Student: The target is a CBS domain-containing protein from Actinomadura: MAGSGFLVGPDGVRVEPVELQPVDVAYARRRHRDAKPGDVFFLVTRHGRLLGYCRDIEEVAELVDLRLLHGPDDAAESGGAAG

The starting nanobody, numbered sequentially along its chain, is: QLQLQESGPGLVKPSETLSLTCTVSGGSVSSGYYFWGWIRQPPGKGLEWIGDIFYGVSPNYNPSLENRVTISVDTSKNQFSLKLSSVTAADTAVYYCARSALTPERFLYIDVRGQGTLVTVSS

Tutor: All the structures and binding outcomes here are computed predictions, and none is a laboratory measurement.

Student: The binder's E105 only grazes target V40. Is the E105W variant predicted to retain, exceed or fall short of the starting design's binding?

Tutor: It is predicted to fall short, so the starting design remains our baseline, the best design so far. No reliable bound structure emerges. Tryptophan may be too bulky for this part of CDR3, though the old contact says little about why.

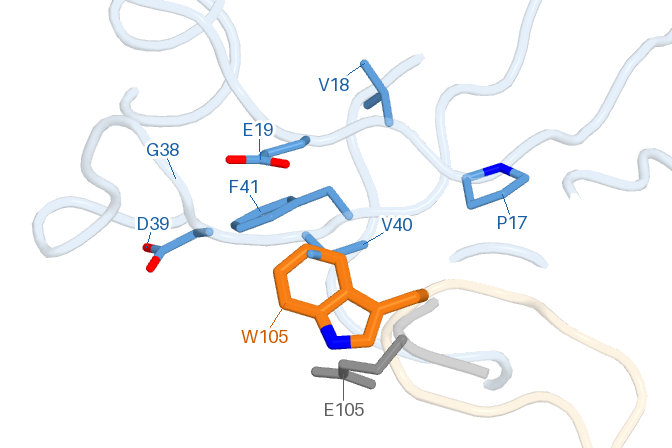
E105W overlaid on the earlier pose near target D39, V40 and F41, with the old side chain gray, the new one orange and target residues blue. Each close-up shows one of several predicted models, with close polar atoms joined by dashes; the description keeps to bonds found in a majority of the models.

Student: In the same loop, T103 lightly touches target F42. Would T103M be expected to give me a better binder?

Tutor: No, a worse one is expected, and the baseline stays. Its position on the target is uncertain. Perhaps the short, branched threonine supports a loop shape that the long, flexible methionine does not.

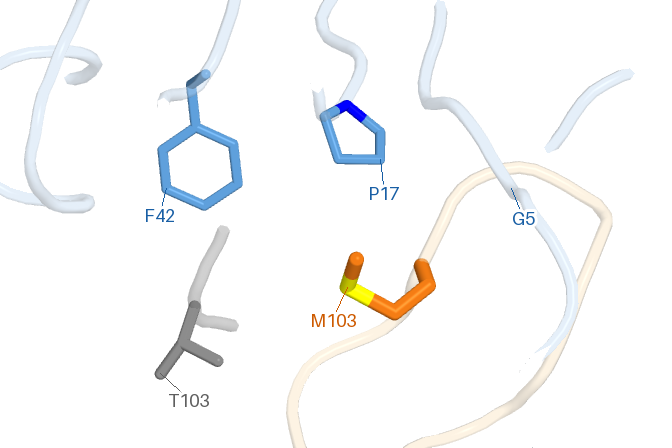
T103M overlaid on the earlier pose near target G5, P17 and F42.

Student: The binder's S58 brushes target R67, while its P104 rests against target V40, F41 and F42. Is predicted binding worse with S58W and P104Y together?

Tutor: Yes, it is worse, with no dependable binding geometry, so neither is kept. Both mutations put a large ring in place of a small residue and could cause crowding, but this variant cannot tell us which is responsible.

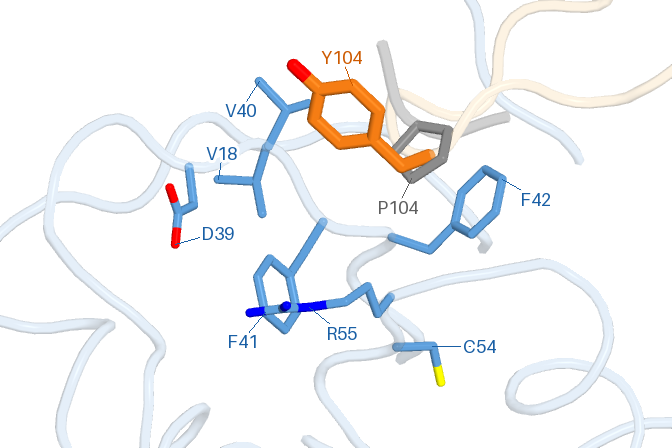
P104Y overlaid on the earlier pose near target V40, F41 and F42.

Student: Take P104Q alone, replacing the proline that meets target V40, F41 and F42. Is its modelled effect on affinity positive, negative or null?

Tutor: Negative, so proline stays. The new contacts are unclear. Proline restricts the backbone and offers a compact nonpolar surface, which probably suits this hydrophobic target strand better than a flexible, polar glutamine does.

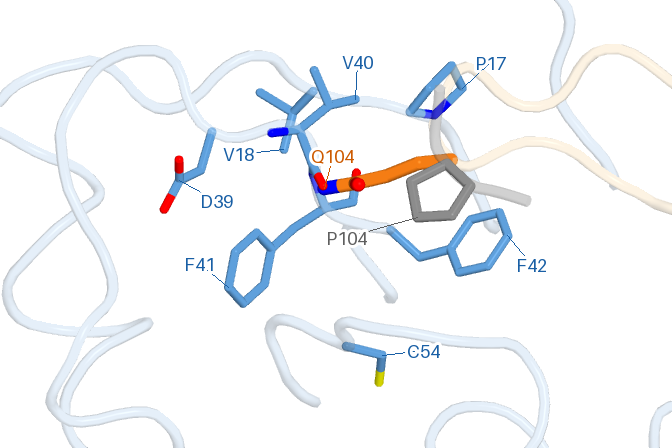
P104Q overlaid on the earlier pose near target V40, F41 and F42.

Student: In CDR2, N60 makes only glancing contact with target H70 and G71. Does N60F favor or disfavor complex formation in the predictions?

Tutor: It disfavors it, and the baseline is unchanged. The variant cannot be placed reliably. A phenyl ring may fit poorly where the small amide sits, but such faint contacts do not settle the cause.

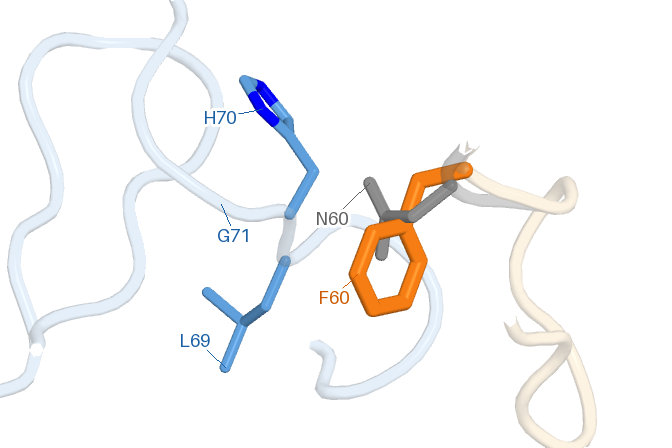
N60F overlaid on the earlier pose near target L69, H70 and G71.

Student: Y33 in CDR1 lies against the target's helical residues I57, E58, A61 and L66. Is the Y33F variant predicted to be worse at binding than the baseline?

Tutor: Yes, it is worse, so tyrosine stays. Phenylalanine keeps the ring and lacks only the hydroxyl, which suggests that this group matters. No trustworthy complex emerges, and the old contacts do not reveal the hydroxyl's role.

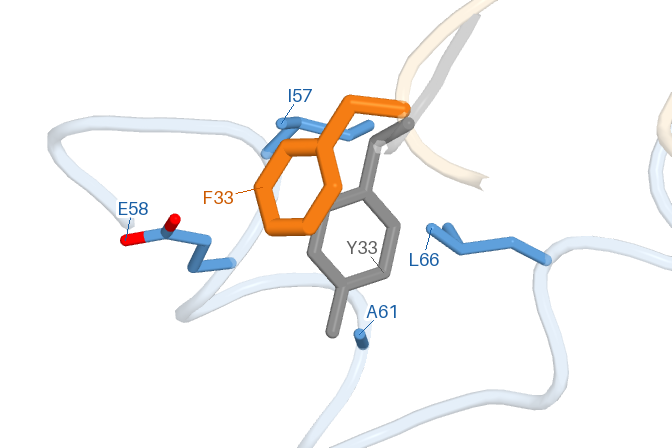
Y33F overlaid on the earlier pose near target I57, E58, A61 and L66.

Student: Y55 in CDR2 leans on target R67. Does Y55N retain, exceed or fall short of the baseline's computed binding?

Tutor: It roughly retains it, and is not adopted. Asparagine still meets target R67, and the binder's W49 picks up a contact with target M1. The aromatic ring at position 55 therefore seems dispensable.

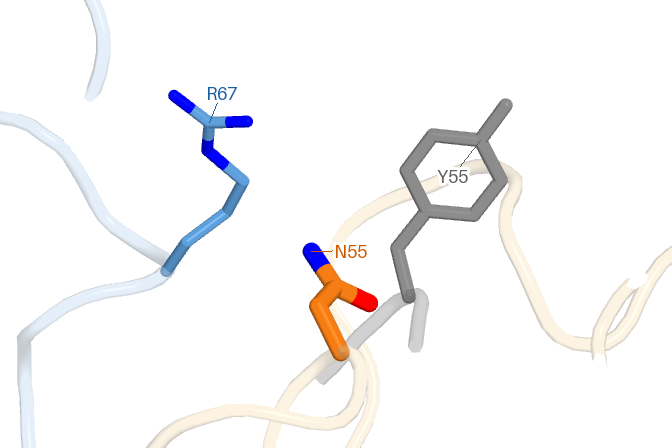
Y55N beside target R67.

Student: Back at the binder's N60, which skims target H70 and G71, would N60D give me a better predicted binder?

Tutor: No, a worse one, with no well-defined complex, so asparagine stays. Aspartate is nearly the same size, so bulk cannot explain both this and N60F. The neutral amide itself may matter, perhaps to the local shape of the binder.

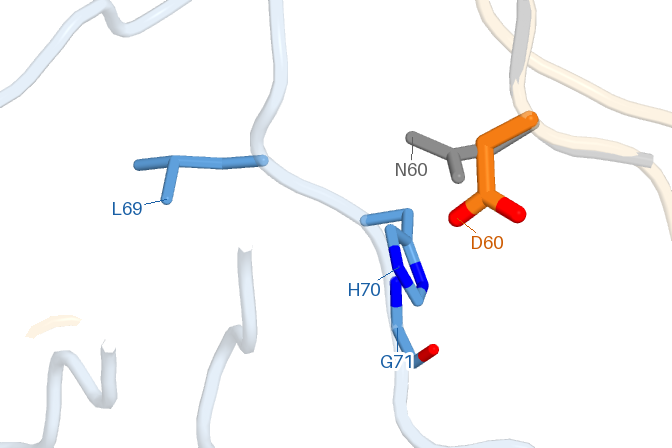
N60D overlaid on the earlier pose near target L69, H70 and G71.

Student: In CDR3, L102 contacts target L7, F42 and I57, and F107 covers target G5, F6, L7, P17 and F42. Is the binder expected to be worse after L102I and F107W together?

Tutor: No, it is predicted to bind better, and both mutations enter the baseline. The binder shifts on the target. I102 keeps the same partners, while W107 keeps those of phenylalanine and adds target E16. The larger indole may cover this mostly nonpolar patch more fully, and isoleucine's branching may improve the fit, but their contributions cannot be separated here.

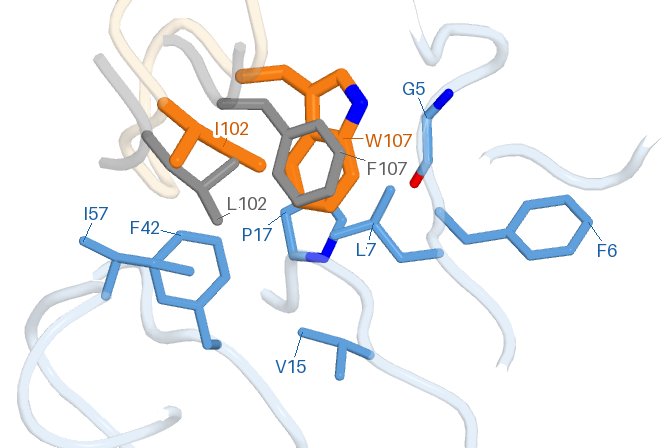
L102I and F107W among target G5, F6, L7, P17, F42 and I57.

Student: What about Y33K, replacing the CDR1 ring that sits on the target's helical surface around I57 and L66? Is the computed effect on affinity positive, negative or null?

Tutor: Negative, and it is set aside. No convincing bound arrangement is found. Lysine brings a charge and a flexible chain in place of a flat ring. Together with Y33F, this suggests that the site prefers the whole tyrosine side chain.

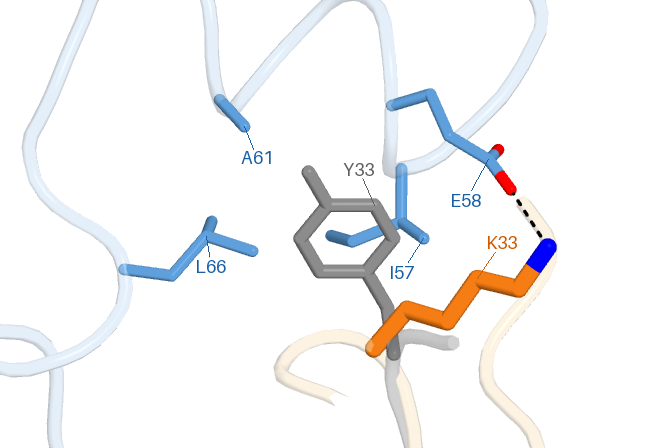
Y33K beside target I57, E58, A61 and L66.

Student: Y55A removes the binder's ring that rests on target R67. Is complex formation predicted to be favored or disfavored?

Tutor: Strongly favored, and Y55A joins the baseline. A55 touches target L66 as well as R67. Elsewhere, the binder's P104 gains target R55, while its Y33 loses target A61. A methyl group probably lets CDR2 settle closer to the helix, whereas asparagine may still be too large or too polar to offer that benefit.

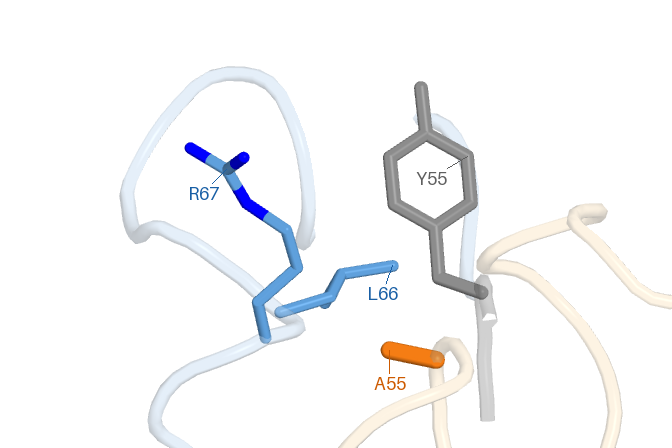
Y55A beside target L66 and R67.

Student: In this baseline, the binder's W107 spans target G3, G5, F6, L7, P17 and F42. Is the W107H variant modelled as worse at binding?

Tutor: Yes, far worse, so tryptophan stays. The structure is too uncertain to assign new contacts. Histidine is aromatic, but smaller and more polar, and it probably covers this broad patch poorly.

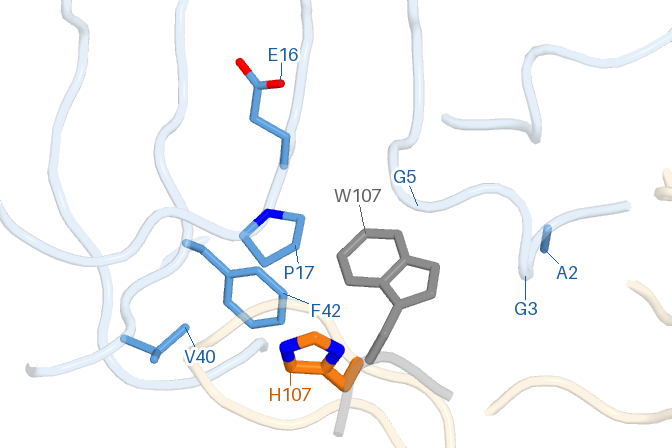
W107H overlaid on the earlier pose near target G3, G5, P17 and F42.

Student: W107T replaces that same indole, with its contacts around target F6, P17 and F42. Does predicted binding match, exceed or fall short of the baseline's?

Tutor: It falls far short, and the baseline holds. Again no reliable complex appears. Threonine has neither the reach nor the flat face of tryptophan, so lost packing is a likely cause.

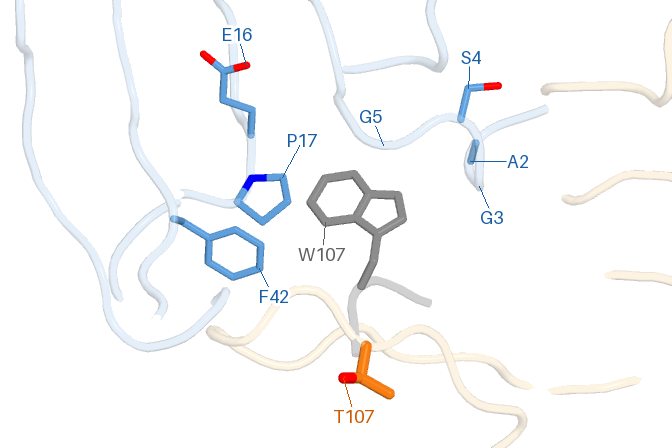
W107T overlaid on the earlier pose near target G3, S4, G5, P17 and F42.

Student: P59 in CDR2 has no consistent contact with the target. Would ordering P59W be expected to give me a better binder than I have now?

Tutor: Yes, a better one is predicted, and P59W is carried forward. W59 reaches target L7, L69, H70 and G71, and the binder repositions. Its I102 regains a lapsed contact with target L7 and its W107 adds target S4, while its W49 and L108 leave target M1 and A2, respectively. The indole probably helps by engaging more surface, though removing proline may also let the loop adjust.

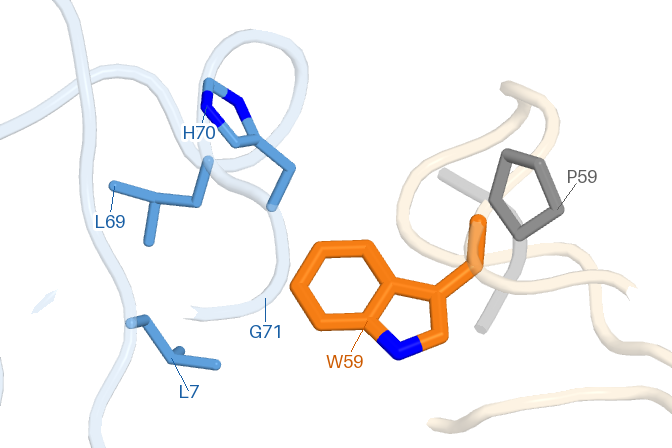
P59W among target L7, L69, H70 and G71.

Student: The binder's T103 just grazes target F42, and its R106 forms a backbone-to-backbone hydrogen bond with target G3. Is computed binding worse after T103D and R106T together?

Tutor: Yes, far worse, and neither is kept. The bound geometry is unresolved. Aspartate may put a charge too near the target's phenyl ring, or threonine may distort the backbone that makes the hydrogen bond. Either or both could be responsible.

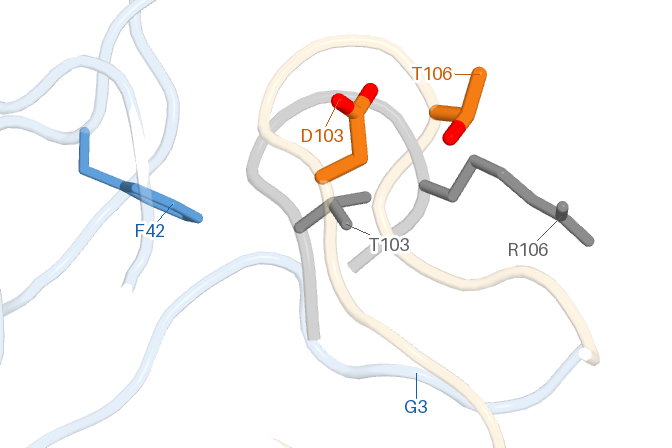
T103D and R106T near target G3 and F42.

Student: The binder's I102 nestles among target L7, F42 and I57. Is the predicted effect of I102Y on affinity positive, negative or null?

Tutor: Strongly negative, so isoleucine stays. There is no credible placement to inspect. Both leucine and isoleucine fit this hydrophobic cluster, which suggests that tyrosine's long, rigid ring and polar tip are hard to accommodate.

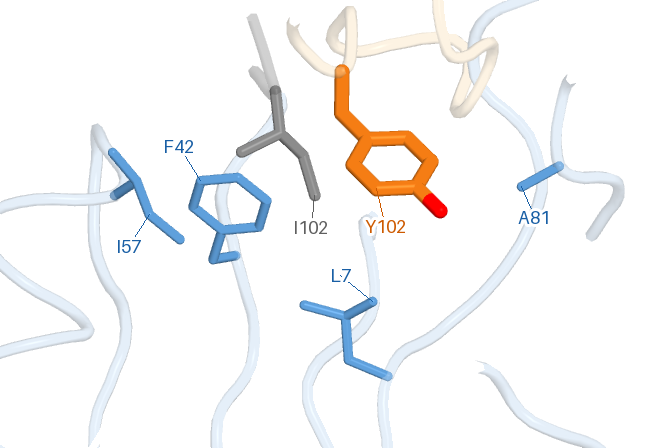
I102Y overlaid on the earlier pose near target L7, F42 and I57.

Student: The binder's A55 sits against target L66 and R67. Does A55Y, restoring the starting residue, favor or disfavor the modelled complex?

Tutor: It strongly disfavors it, and alanine stays. Tyrosine keeps target R67 but loses L66. The binder's Y33 regains target A61, yet its F54, V57 and I102 lose target I57, R67 and L7, respectively. A bulky residue here seems to disturb packing well beyond its own neighbors.

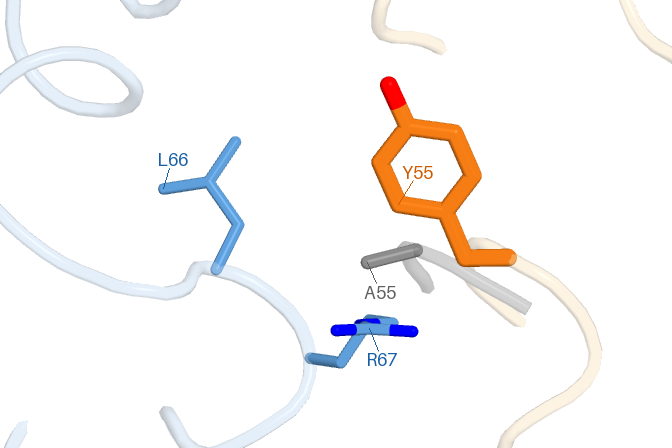
A55Y beside target L66 and R67.

Student: The binder's W107 now lies across the target stretch from G3 to L7, plus P17 and F42. Is the W107Y variant predicted to bind worse than the baseline?

Tutor: Yes, far worse, so it is dropped. Its contacts cannot be read with confidence. Tyrosine's single ring probably covers less than the indole, and its hydroxyl, absent from the starting phenylalanine, may suit this patch poorly.

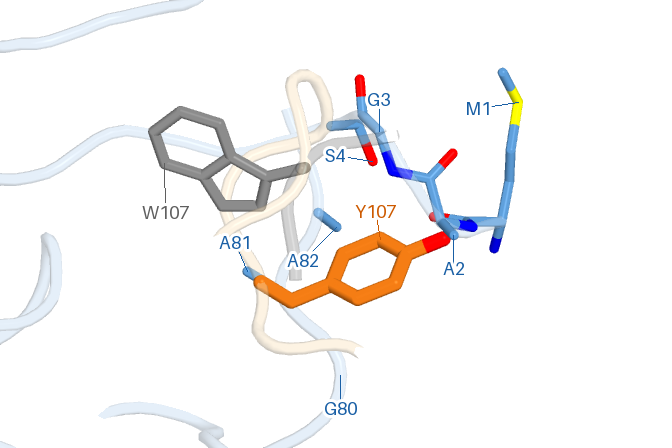
W107Y overlaid on the earlier pose near target M1, A2, G3 and S4.

Student: Which design comes out best overall?

Tutor: The one carrying Y55A, P59W, L102I and F107W. It is predicted to bind far better than the start, and its interface is modelled with confidence. Its sequence is: QLQLQESGPGLVKPSETLSLTCTVSGGSVSSGYYFWGWIRQPPGKGLEWIGDIFAGVSWNYNPSLENRVTISVDTSKNQFSLKLSSVTAADTAVYYCARSAITPERWLYIDVRGQGTLVTVSS

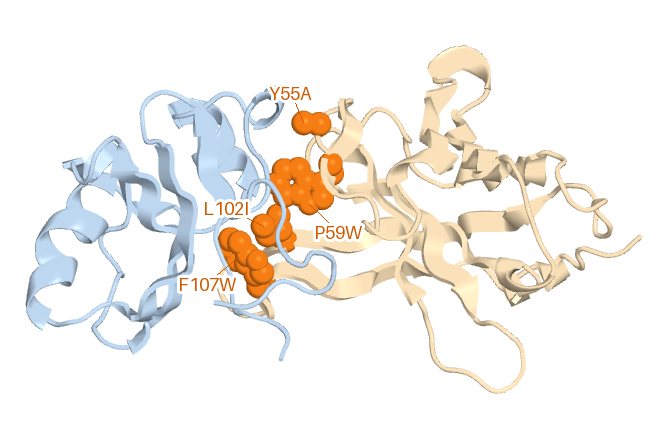
The whole final complex, with the target pale blue, the binder pale orange and the side chains that differ from the start as orange spheres.

Student: What does this target want from a binder?

Tutor: In CDR3, the predictions favor closely fitted nonpolar side chains around target F42. That means a branched aliphatic residue at 102 against target L7, F42 and I57, proline at 104 on the strand from V40 to F42, and tryptophan at 107 across the target's N-terminal stretch and P17. The backbone of the binder's R106 adds a hydrogen bond to target G3.

On the target's helices, they favor tyrosine at binder position 33 and a very small residue, alanine, at 55. The binder's F54 lies against target I57 and L66, and its V57 against target R67. Bulk is welcome at binder position 59, where tryptophan reaches target L7 and the loop from L69 to G71.

The predictions argue against tyrosine at 55 or 102, smaller polar residues at 107, and phenylalanine or lysine at 33. They also favor keeping the binder's N60, T103 and E105: although these hardly touch the target, every variant that changes them is predicted to bind worse.